The target is a bacterial 2Fe-2S ferredoxin-type domain-containing protein: MPNIIFIQPDKSEQHISVTSGTSVKDGAVDNSVVGIDANCGGSCACATCHIYIAPEWVGKIEGAEEEENDLLDSATNVQDNSRLSCQIVMTDAMDGLKVYVPVSA

The starting binder is a nanobody: QVQLVESGGGLVQAGGSLRLSCAASGRTALIFAVGWFRQAPGKEREFVAAIDFIWRNTYYADSVKGRFTISRDNAKNTVYLQMNSLKPEDTAVYYCAAASGLLYEDITPSDFDYWGQGTQVTVSS

A model of the two together, with the target as the first chain:
């Protein structure tokens, strides 16, 4: 089971194991990760699942598609490594994926 | 591959102000923090200030705290160092540097992966 590492603004780490095929957002919500919201009902319509990808992982996962990029334009504090966590589906090759939780606006 | 270009250096009288700029280009998604270091002739490179890009935490050397302010323009991938109340002791080559990981206390040059060419700041008495 691949692990996801969530880094909070206070630099604390949360290590969460999920089955392959689980989205980063679902892993976060199912394990009560603060700062990643389920209010969109899982459709990713409101950019509340915004996260930052660790630099060592940026080239190792598939990039955002056009629809995700359009929705990210409405998020707060978007950086070059921003993604919507609902659009990132875990595989066994992604074990140890590290992501950073934005500060709540 | 990240390129950093410093600008804004020059000659200024003691008590004056300068604003340094660090423009990043290339694979900027690799950048998690930017810092400023300075090196006077015959001395080792010294930490000045840094800002992280994730949470915007700022860090300052004690010698510049209260006089220097680091900030970032998100839209332009540019980091600024506002230097006020300059002293002759601030005379140095100022280097911009970028890190691909989190910064902690005790910031050193080894925490940074990418470096600019430097810009001269000279403070006359």
């Amino acid at each position: 089971m691949p692990n996801i590492i969530f880094i909070q603004p206070d630099k604390s780490e949360q290590h969460i194991s999920v089955t392959s095929g689980t989205s980063v957002k679902d892993g976060a919500v199912d394990n009560s990760v603060v700062g990643i919201d389920a209010n969109c009902g899982g459709s990713c319509a409101c950019a509340t699942c915004h996260i930052y990808i660790a630099p060592e992982w940026v080239g190792k996962i598939e990039g955002a598609e056009e629809e995700e990029n359009d929705l990210l334009d409405s998020a707060t504090n978007v950086q070059d490594n921003s993604r919507l966590s609902c659009q990132i589906v875990m595989t066994d090759a992604m074990d140890g994926l590290k992501v950073y939780v934005p500060v709540s606006a | 591959q990240v390129q950093l270009v410093e600008s804004g250096g020059g000659l200024v009288q003691a008590g004056g102000s300068l604003r340094l700029s660090c423009a990043a280009s290339g694979r900027t998604a690799l950048i998690f923090a930017v810092g400023w270091f300075r090196q006077a002739p015959g001395k080792e490179r010294e930490f000045v200030a840094a800002i992280d890009f994730i949470w915007r935490n700022t860090y300052y050397a004690d010698s510049v705290k209260g006089r220097f302010t680091i900030s970032r323009d998100n839209a332009k991938n540019t980091v600024y160092l506002q230097m006020n109340s300059l002293k002759p002791e601030d005379t140095a080559v100022y280097y911009c540097a970028a890190a691909s990981g989190l910064l902690y206390e005790d910031i050193t040059p080894s925490d940074f992966d990418y470096w600019g060419q430097g810009t001269q700041v000279t403070v006359s008495s």

The site spans the target's strand residues Ile7, Gln8, Lys11, Tyr52 and Tyr100, helical Pro55, and loop residues including Pro9, Val58, Asn77 to Asn81 and Val101 to Val103. At the start, the nanobody's CDR1 loop lies near Pro55 and Asp80, CDR2 reaches Tyr52, Gln79 and Tyr100, and CDR3 meets Lys11. Numbering is sequential along each chain, not by an antibody scheme.

None of these binders has been made or tested, so all structures and binding effects are predictions. Each round makes substitutions in the template, the best nanobody so far, and is compared with it.

## Round 1: Positions 103 and 104

What do Leu103 to Asp and Tyr104 to Gln do in CDR3?

Prediction: The effect is negative, and the template stays. Leu103 had a backbone hydrogen bond to the target's Lys11, and Tyr104 lay against that lysine. The variant has no reliable placement, perhaps because the polar replacements cover lysine's hydrocarbon stem less well.

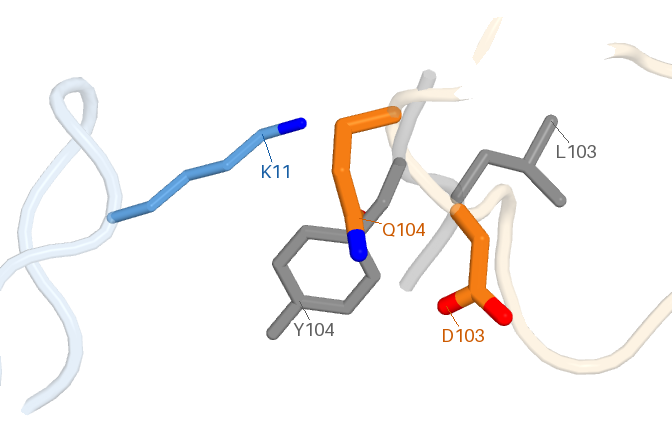
Leu103 to Asp and Tyr104 to Gln near Lys11, with old side chains gray, new ones orange and target residues blue. Only one of the repeated predictions is pictured each time, with dashes for its possible hydrogen bonds; the discussion ignores those that don't recur across predictions.

## Round 2: Position 53

How does Phe53 to Leu in CDR2 fare?

Prediction: The interface improves, and Leu53 enters the template. Its backbone keeps the hydrogen bond to the target's Gln79 and adds one to Asn77, so leucine may help the loop settle. Elsewhere, binder Ala29 gains contact with target Asn81, while binder Phe32 leaves target Ala54.

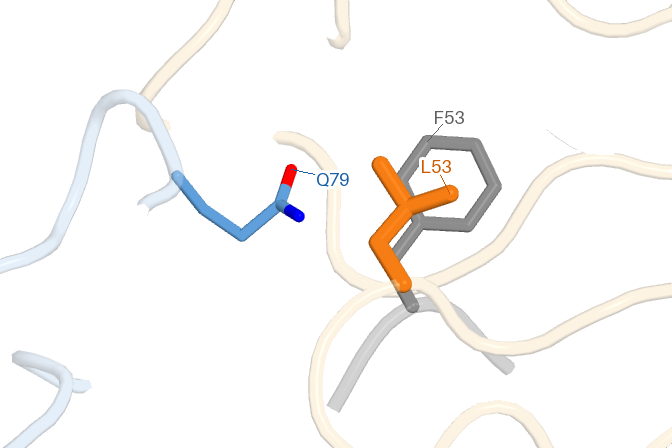
Phe53 to Leu beside target Gln79.

## Round 3: Positions 53 and 56

What follows from Leu53 to Trp with Arg56 to Gly?

Prediction: The interface deteriorates, so neither is kept. Trp53 only grazes the target's Gln79, without leucine's backbone bonds, and Gly56 loses arginine's hydrogen bond to target Asn77. Either the added bulk or glycine's flexibility could unsettle CDR2.

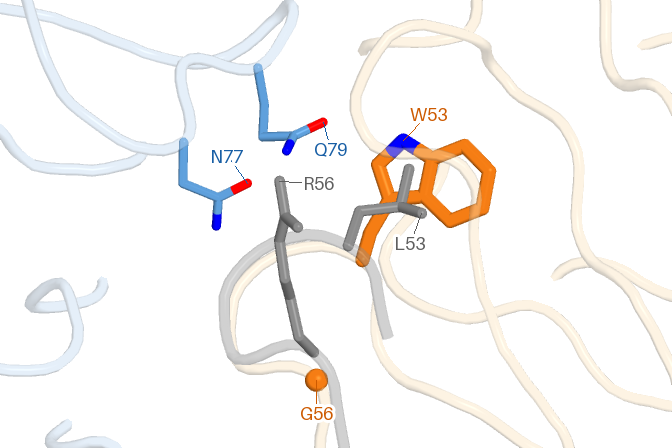
Leu53 to Trp and Arg56 to Gly, with target Asn77 and Gln79.

## Round 4: Positions 30 and 54

What happens with Leu30 to Ser in CDR1 and Ile54 to Phe in CDR2?

Prediction: The effect is strongly negative, and both are dropped. Leu30 brushed the target's Pro55 and Val58, while Ile54 nestled against its Tyr52 and Tyr100 and made a backbone bond to Asn77. The model cannot place the variant with confidence, leaving either substitution suspect.

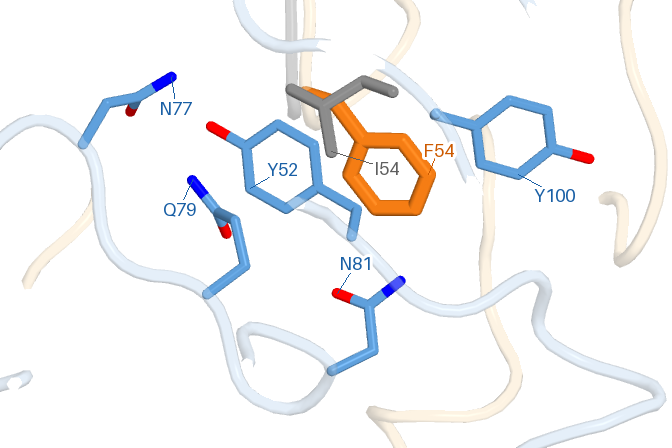
Ile54 to Phe among target Tyr52, Asn77, Gln79, Asn81 and Tyr100.

## Round 5: Position 56

How does Arg56 to Leu change things?

Prediction: The effect is positive, and Leu56 is carried forward. Arginine's hydrogen bond to the target's Asn77 disappears, and leucine finds no lasting partner. Binder Asn74, in the framework, gains a bond to the backbone of target Val78, while binder Leu53 loses its bond to Gln79. These trades do not clearly explain the gain.

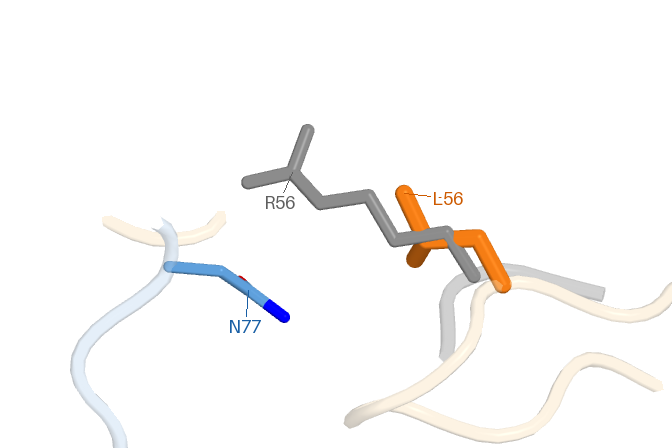
Arg56 to Leu near target Asn77.

## Round 6: Positions 58 and 102

What comes of Thr58 to Ile in CDR2 and Leu102 to Met in CDR3?

Prediction: The modelled interface improves, and both join the template. Position 58 has no steady hold on the target before or after. Leu102 met the target's Tyr100, whereas the longer, flexible methionine also reaches Ile7 and Lys11. That wider nonpolar contact is a plausible cause, though the pair is not separated.

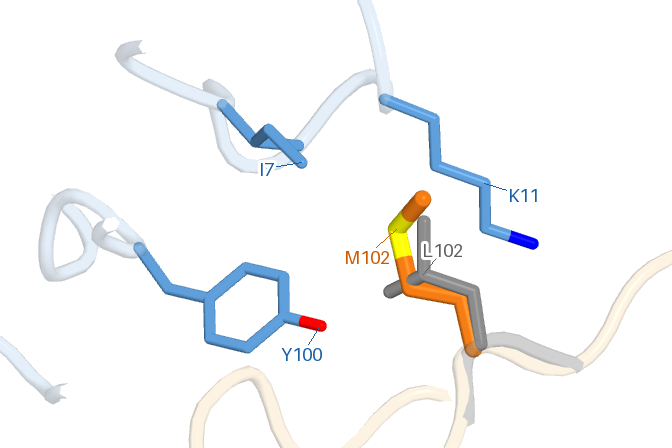
Leu102 to Met with target Ile7, Lys11 and Tyr100.

## Round 7: Position 110

What does Ser110 to Glu do in CDR3?

Prediction: The interface is essentially unchanged, and the template keeps serine. Neither residue engages the target, so the added charge probably faces solvent.

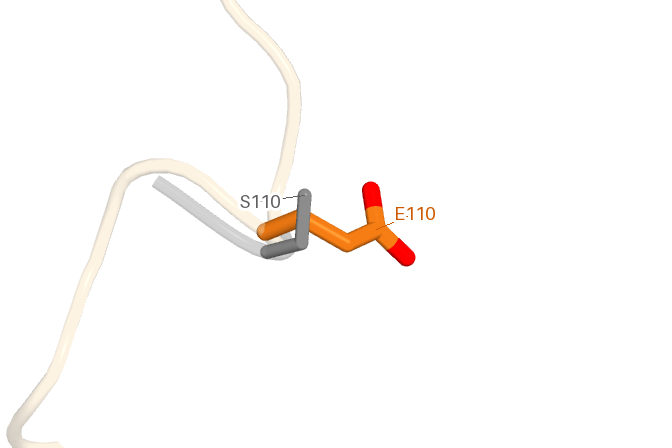
Ser110 to Glu, with no target residue close enough to draw.

## Round 8: Position 29

How does Ala29 to Leu in CDR1 turn out?

Prediction: The interface deteriorates sharply, and alanine stays. Its methyl group sat against the target's Val58, Asp80 and Asn81. With leucine, no dependable binding arrangement emerges, suggesting too little room for a larger side chain.

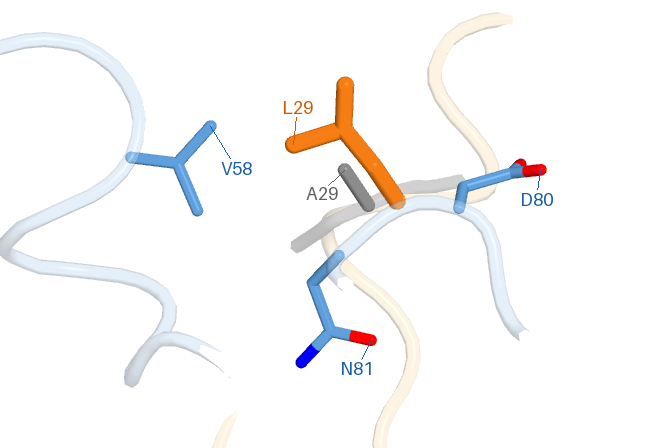
Ala29 to Leu among target Val58, Asp80 and Asn81.

## Round 9: Positions 30 and 55

What about Leu30 to Ile together with Trp55 to Val in CDR2?

Prediction: A large negative effect rules out the pair. Leu30 rested on the target's Pro55. Trp55 spread across its Ile7, Gln8, Pro9, Tyr100 and Val103, and hydrogen-bonded to the Val101 backbone. The variant's position is uncertain. Valine has neither tryptophan's breadth nor its ring NH, making it the likelier cause, though Ile30 may contribute.

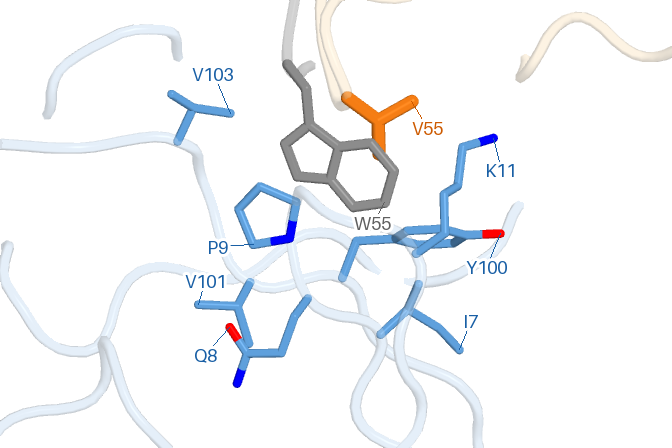
Trp55 to Val with target Ile7, Gln8, Pro9, Lys11, Tyr100, Val101 and Val103.

## Round 10: Positions 32 and 59

Where do Phe32 to Trp in CDR1 and Tyr59 to Arg in CDR2 lead?

Prediction: The interface deteriorates greatly, and the template stands. Phe32 contacted the target's Tyr100, and Tyr59 hydrogen-bonded to its Lys11. No convincing complex results. Tryptophan may crowd the surface, and arginine may repel the lysine.

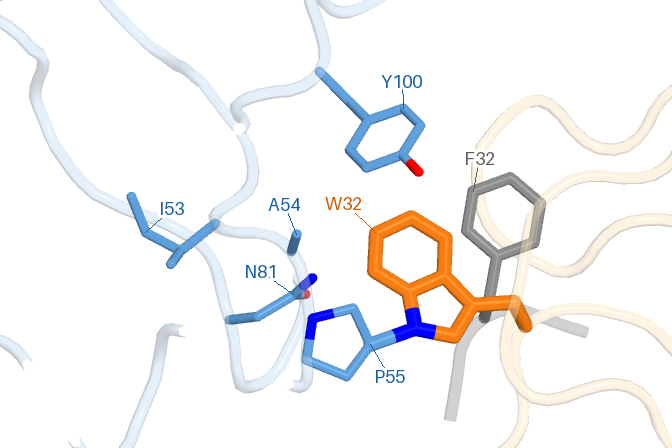
Phe32 to Trp near target Ile53, Ala54, Pro55, Asn81 and Tyr100.

## Round 11: Positions 53 and 100

What is the effect of Leu53 to Ile with Ser100 to Gly in CDR3?

Prediction: It is negative, and neither is adopted. Ile53 keeps the backbone bond to the target's Asn77 and adds bonding and packing with Gln79, while binder Arg72 switches from Asn77 to Gln79. Gly100, however, hardly reaches target Pro55, which serine lay against. That loss may outweigh the new contacts.

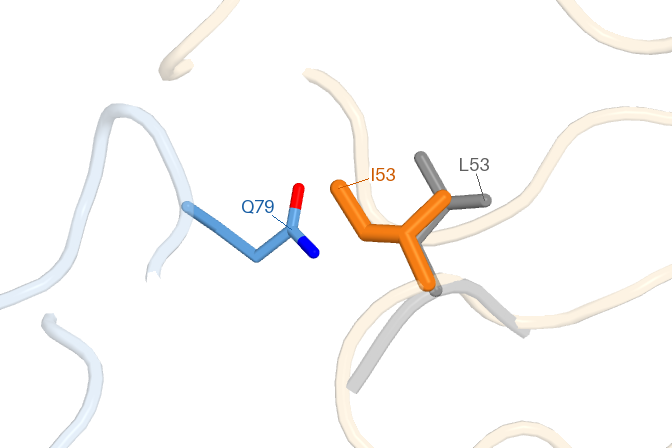
Leu53 to Ile beside target Gln79.

## Round 12: Positions 32 and 57

How do Phe32 to Met and, in CDR2, Asn57 to Asp perform?

Prediction: The effect is positive, and the template takes both. Met32 keeps phenylalanine's contact with the target's Tyr100 and adds Pro55, perhaps because a flexible chain fits between the rings. Asp57 gives up asparagine's faint contacts with target Pro9 and Lys11, while binder Trp55 gains Lys11. Either substitution could be responsible.

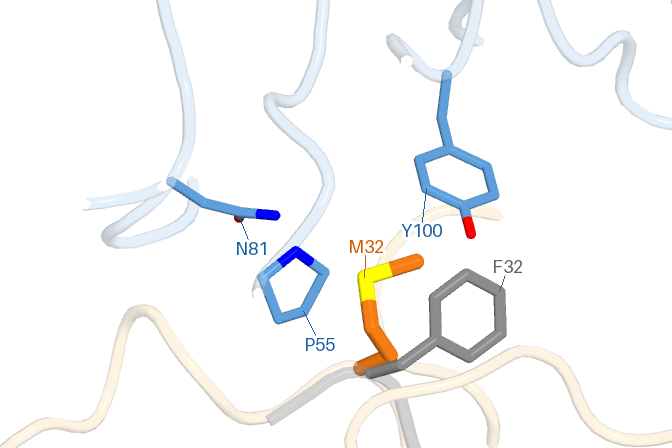
Phe32 to Met with target Pro55, Asn81 and Tyr100.

## Round 13: Position 54

What happens with Ile54 to Val?

Prediction: The effect is about neutral, and isoleucine remains. The shorter valine loses the target's Tyr100 but keeps Tyr52 and the backbone bond to Asn77, which appears to be enough.

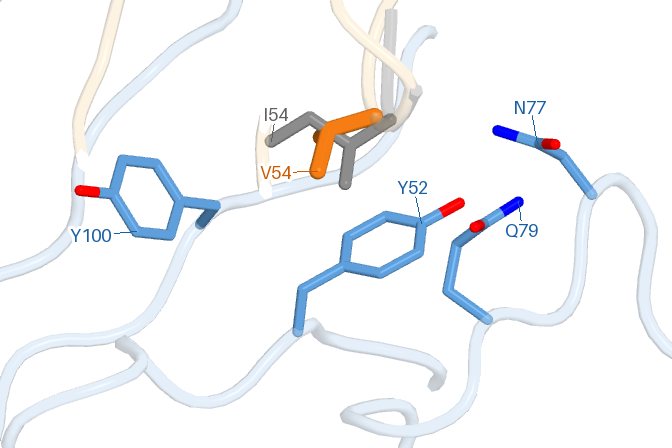
Ile54 to Val among target Tyr52, Asn77, Gln79 and Tyr100.

## Round 14: Positions 53 and 56

What do Leu53 to Thr and Leu56 to Phe bring?

Prediction: The interface deteriorates, and both leucines stay. Phe56 lies against the target's Asn77, which leucine only skimmed. But Thr53 keeps only the Gln79 bond, losing Asn77. Binder Arg72 also moves from Asn77 to Gln79, and binder Asn74 releases the Val78 backbone. The extra packing seems not to repay this disrupted network.

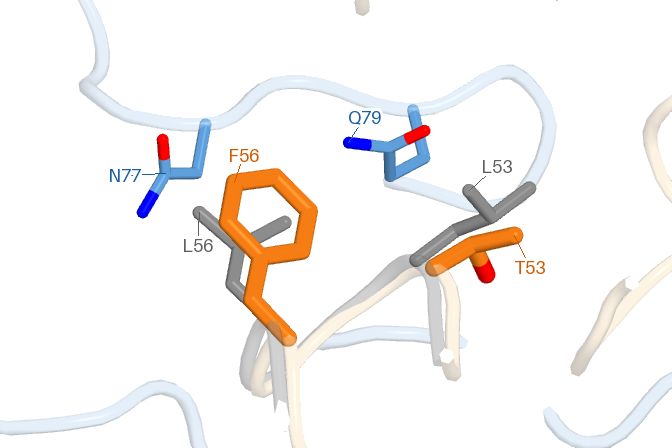
Leu53 to Thr and Leu56 to Phe, with target Asn77 and Gln79.

## Round 15: Positions 54 and 102

How does Ile54 to Phe fare alongside Met102 to Arg?

Prediction: The effect is strongly negative, so the template is retained. Phe54 adds the target's Gln79 and Asn81 to isoleucine's contacts. Arg102 keeps Ile7 and Tyr100, trades packing with Lys11 for a bond to its backbone, and forms a salt bridge with target Glu13. Binder Asp57 pairs with Lys11, but binder Leu103 and Tyr104 both lose it. Charge pairs may be poor replacements for CDR3's hold there.

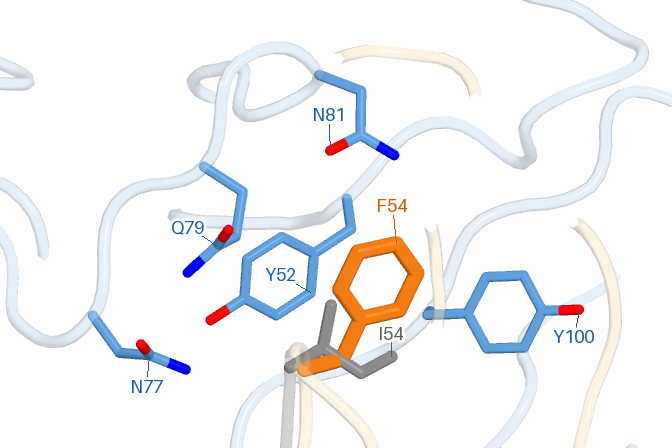
Ile54 to Phe, shown with target Tyr52, Asn77, Gln79, Asn81 and Tyr100.

## Round 16: Positions 54 and 58

What results from Ile54 to Phe with Ile58 to Thr?

Prediction: The modelled interface deteriorates, and neither is kept. Phe54 again adds the target's Gln79 and Asn81, position 58 still has no stable contact, and binder Leu30 loses target Pro55. Every Phe54 variant falls behind, hinting that the ring is too bulky, though it never appears alone.

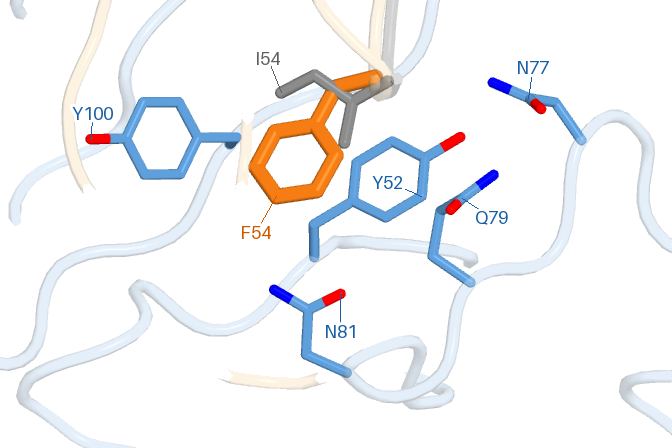
Ile54 to Phe next to target Tyr52, Asn77, Gln79, Asn81 and Tyr100.

## What this target wants

The best design comes from round 12 and carries Met32, Leu53, Leu56, Asp57, Ile58 and Met102. Its interface is modelled with confidence and is predicted to be far better than the starting one.

Its sequence is: QVQLVESGGGLVQAGGSLRLSCAASGRTALIMAVGWFRQAPGKEREFVAAIDLIWLDIYYADSVKGRFTISRDNAKNTVYLQMNSLKPEDTAVYYCAAASGMLYEDITPSDFDYWGQGTQVTVSS

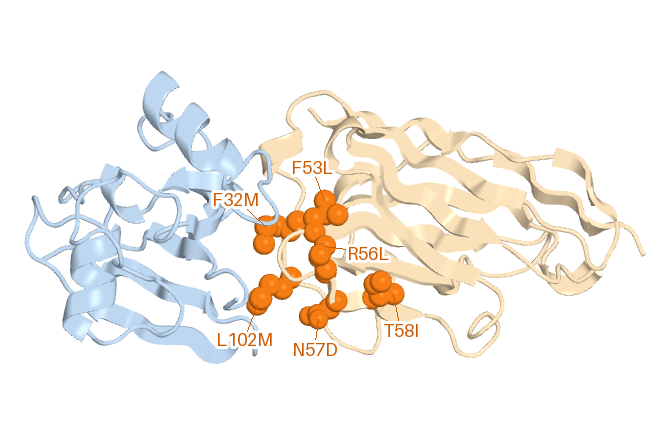
The final complex, with the target pale blue, the binder pale orange and side chains that differ from the start as orange spheres.

The predictions favor well-fitted nonpolar side chains around the target's Tyr100: broad Trp55, flexible methionines at 32 and 102, and isoleucine or valine at 54. In CDR1, they favor a small residue at 29, with Leu30 joining CDR3's Ser100 against target Pro55.

Around that core, the favored binder bonds to the target's Asn77 to Asp80 loop through Thr28, Arg72, Asn74 and the backbones of Leu53 and Ile54, and holds target Lys11 with Tyr59, Tyr104 and the Leu103 backbone. Leucine is preferred at 53 and 56.

The clearest thing to avoid is bulk at 29. Paired substitutions also argue, less directly, against larger rings at 32, 53 and 54, a small residue at 55, and charges at 59, 102 or 103. Extra contacts are not enough for a predicted gain when established ones are lost.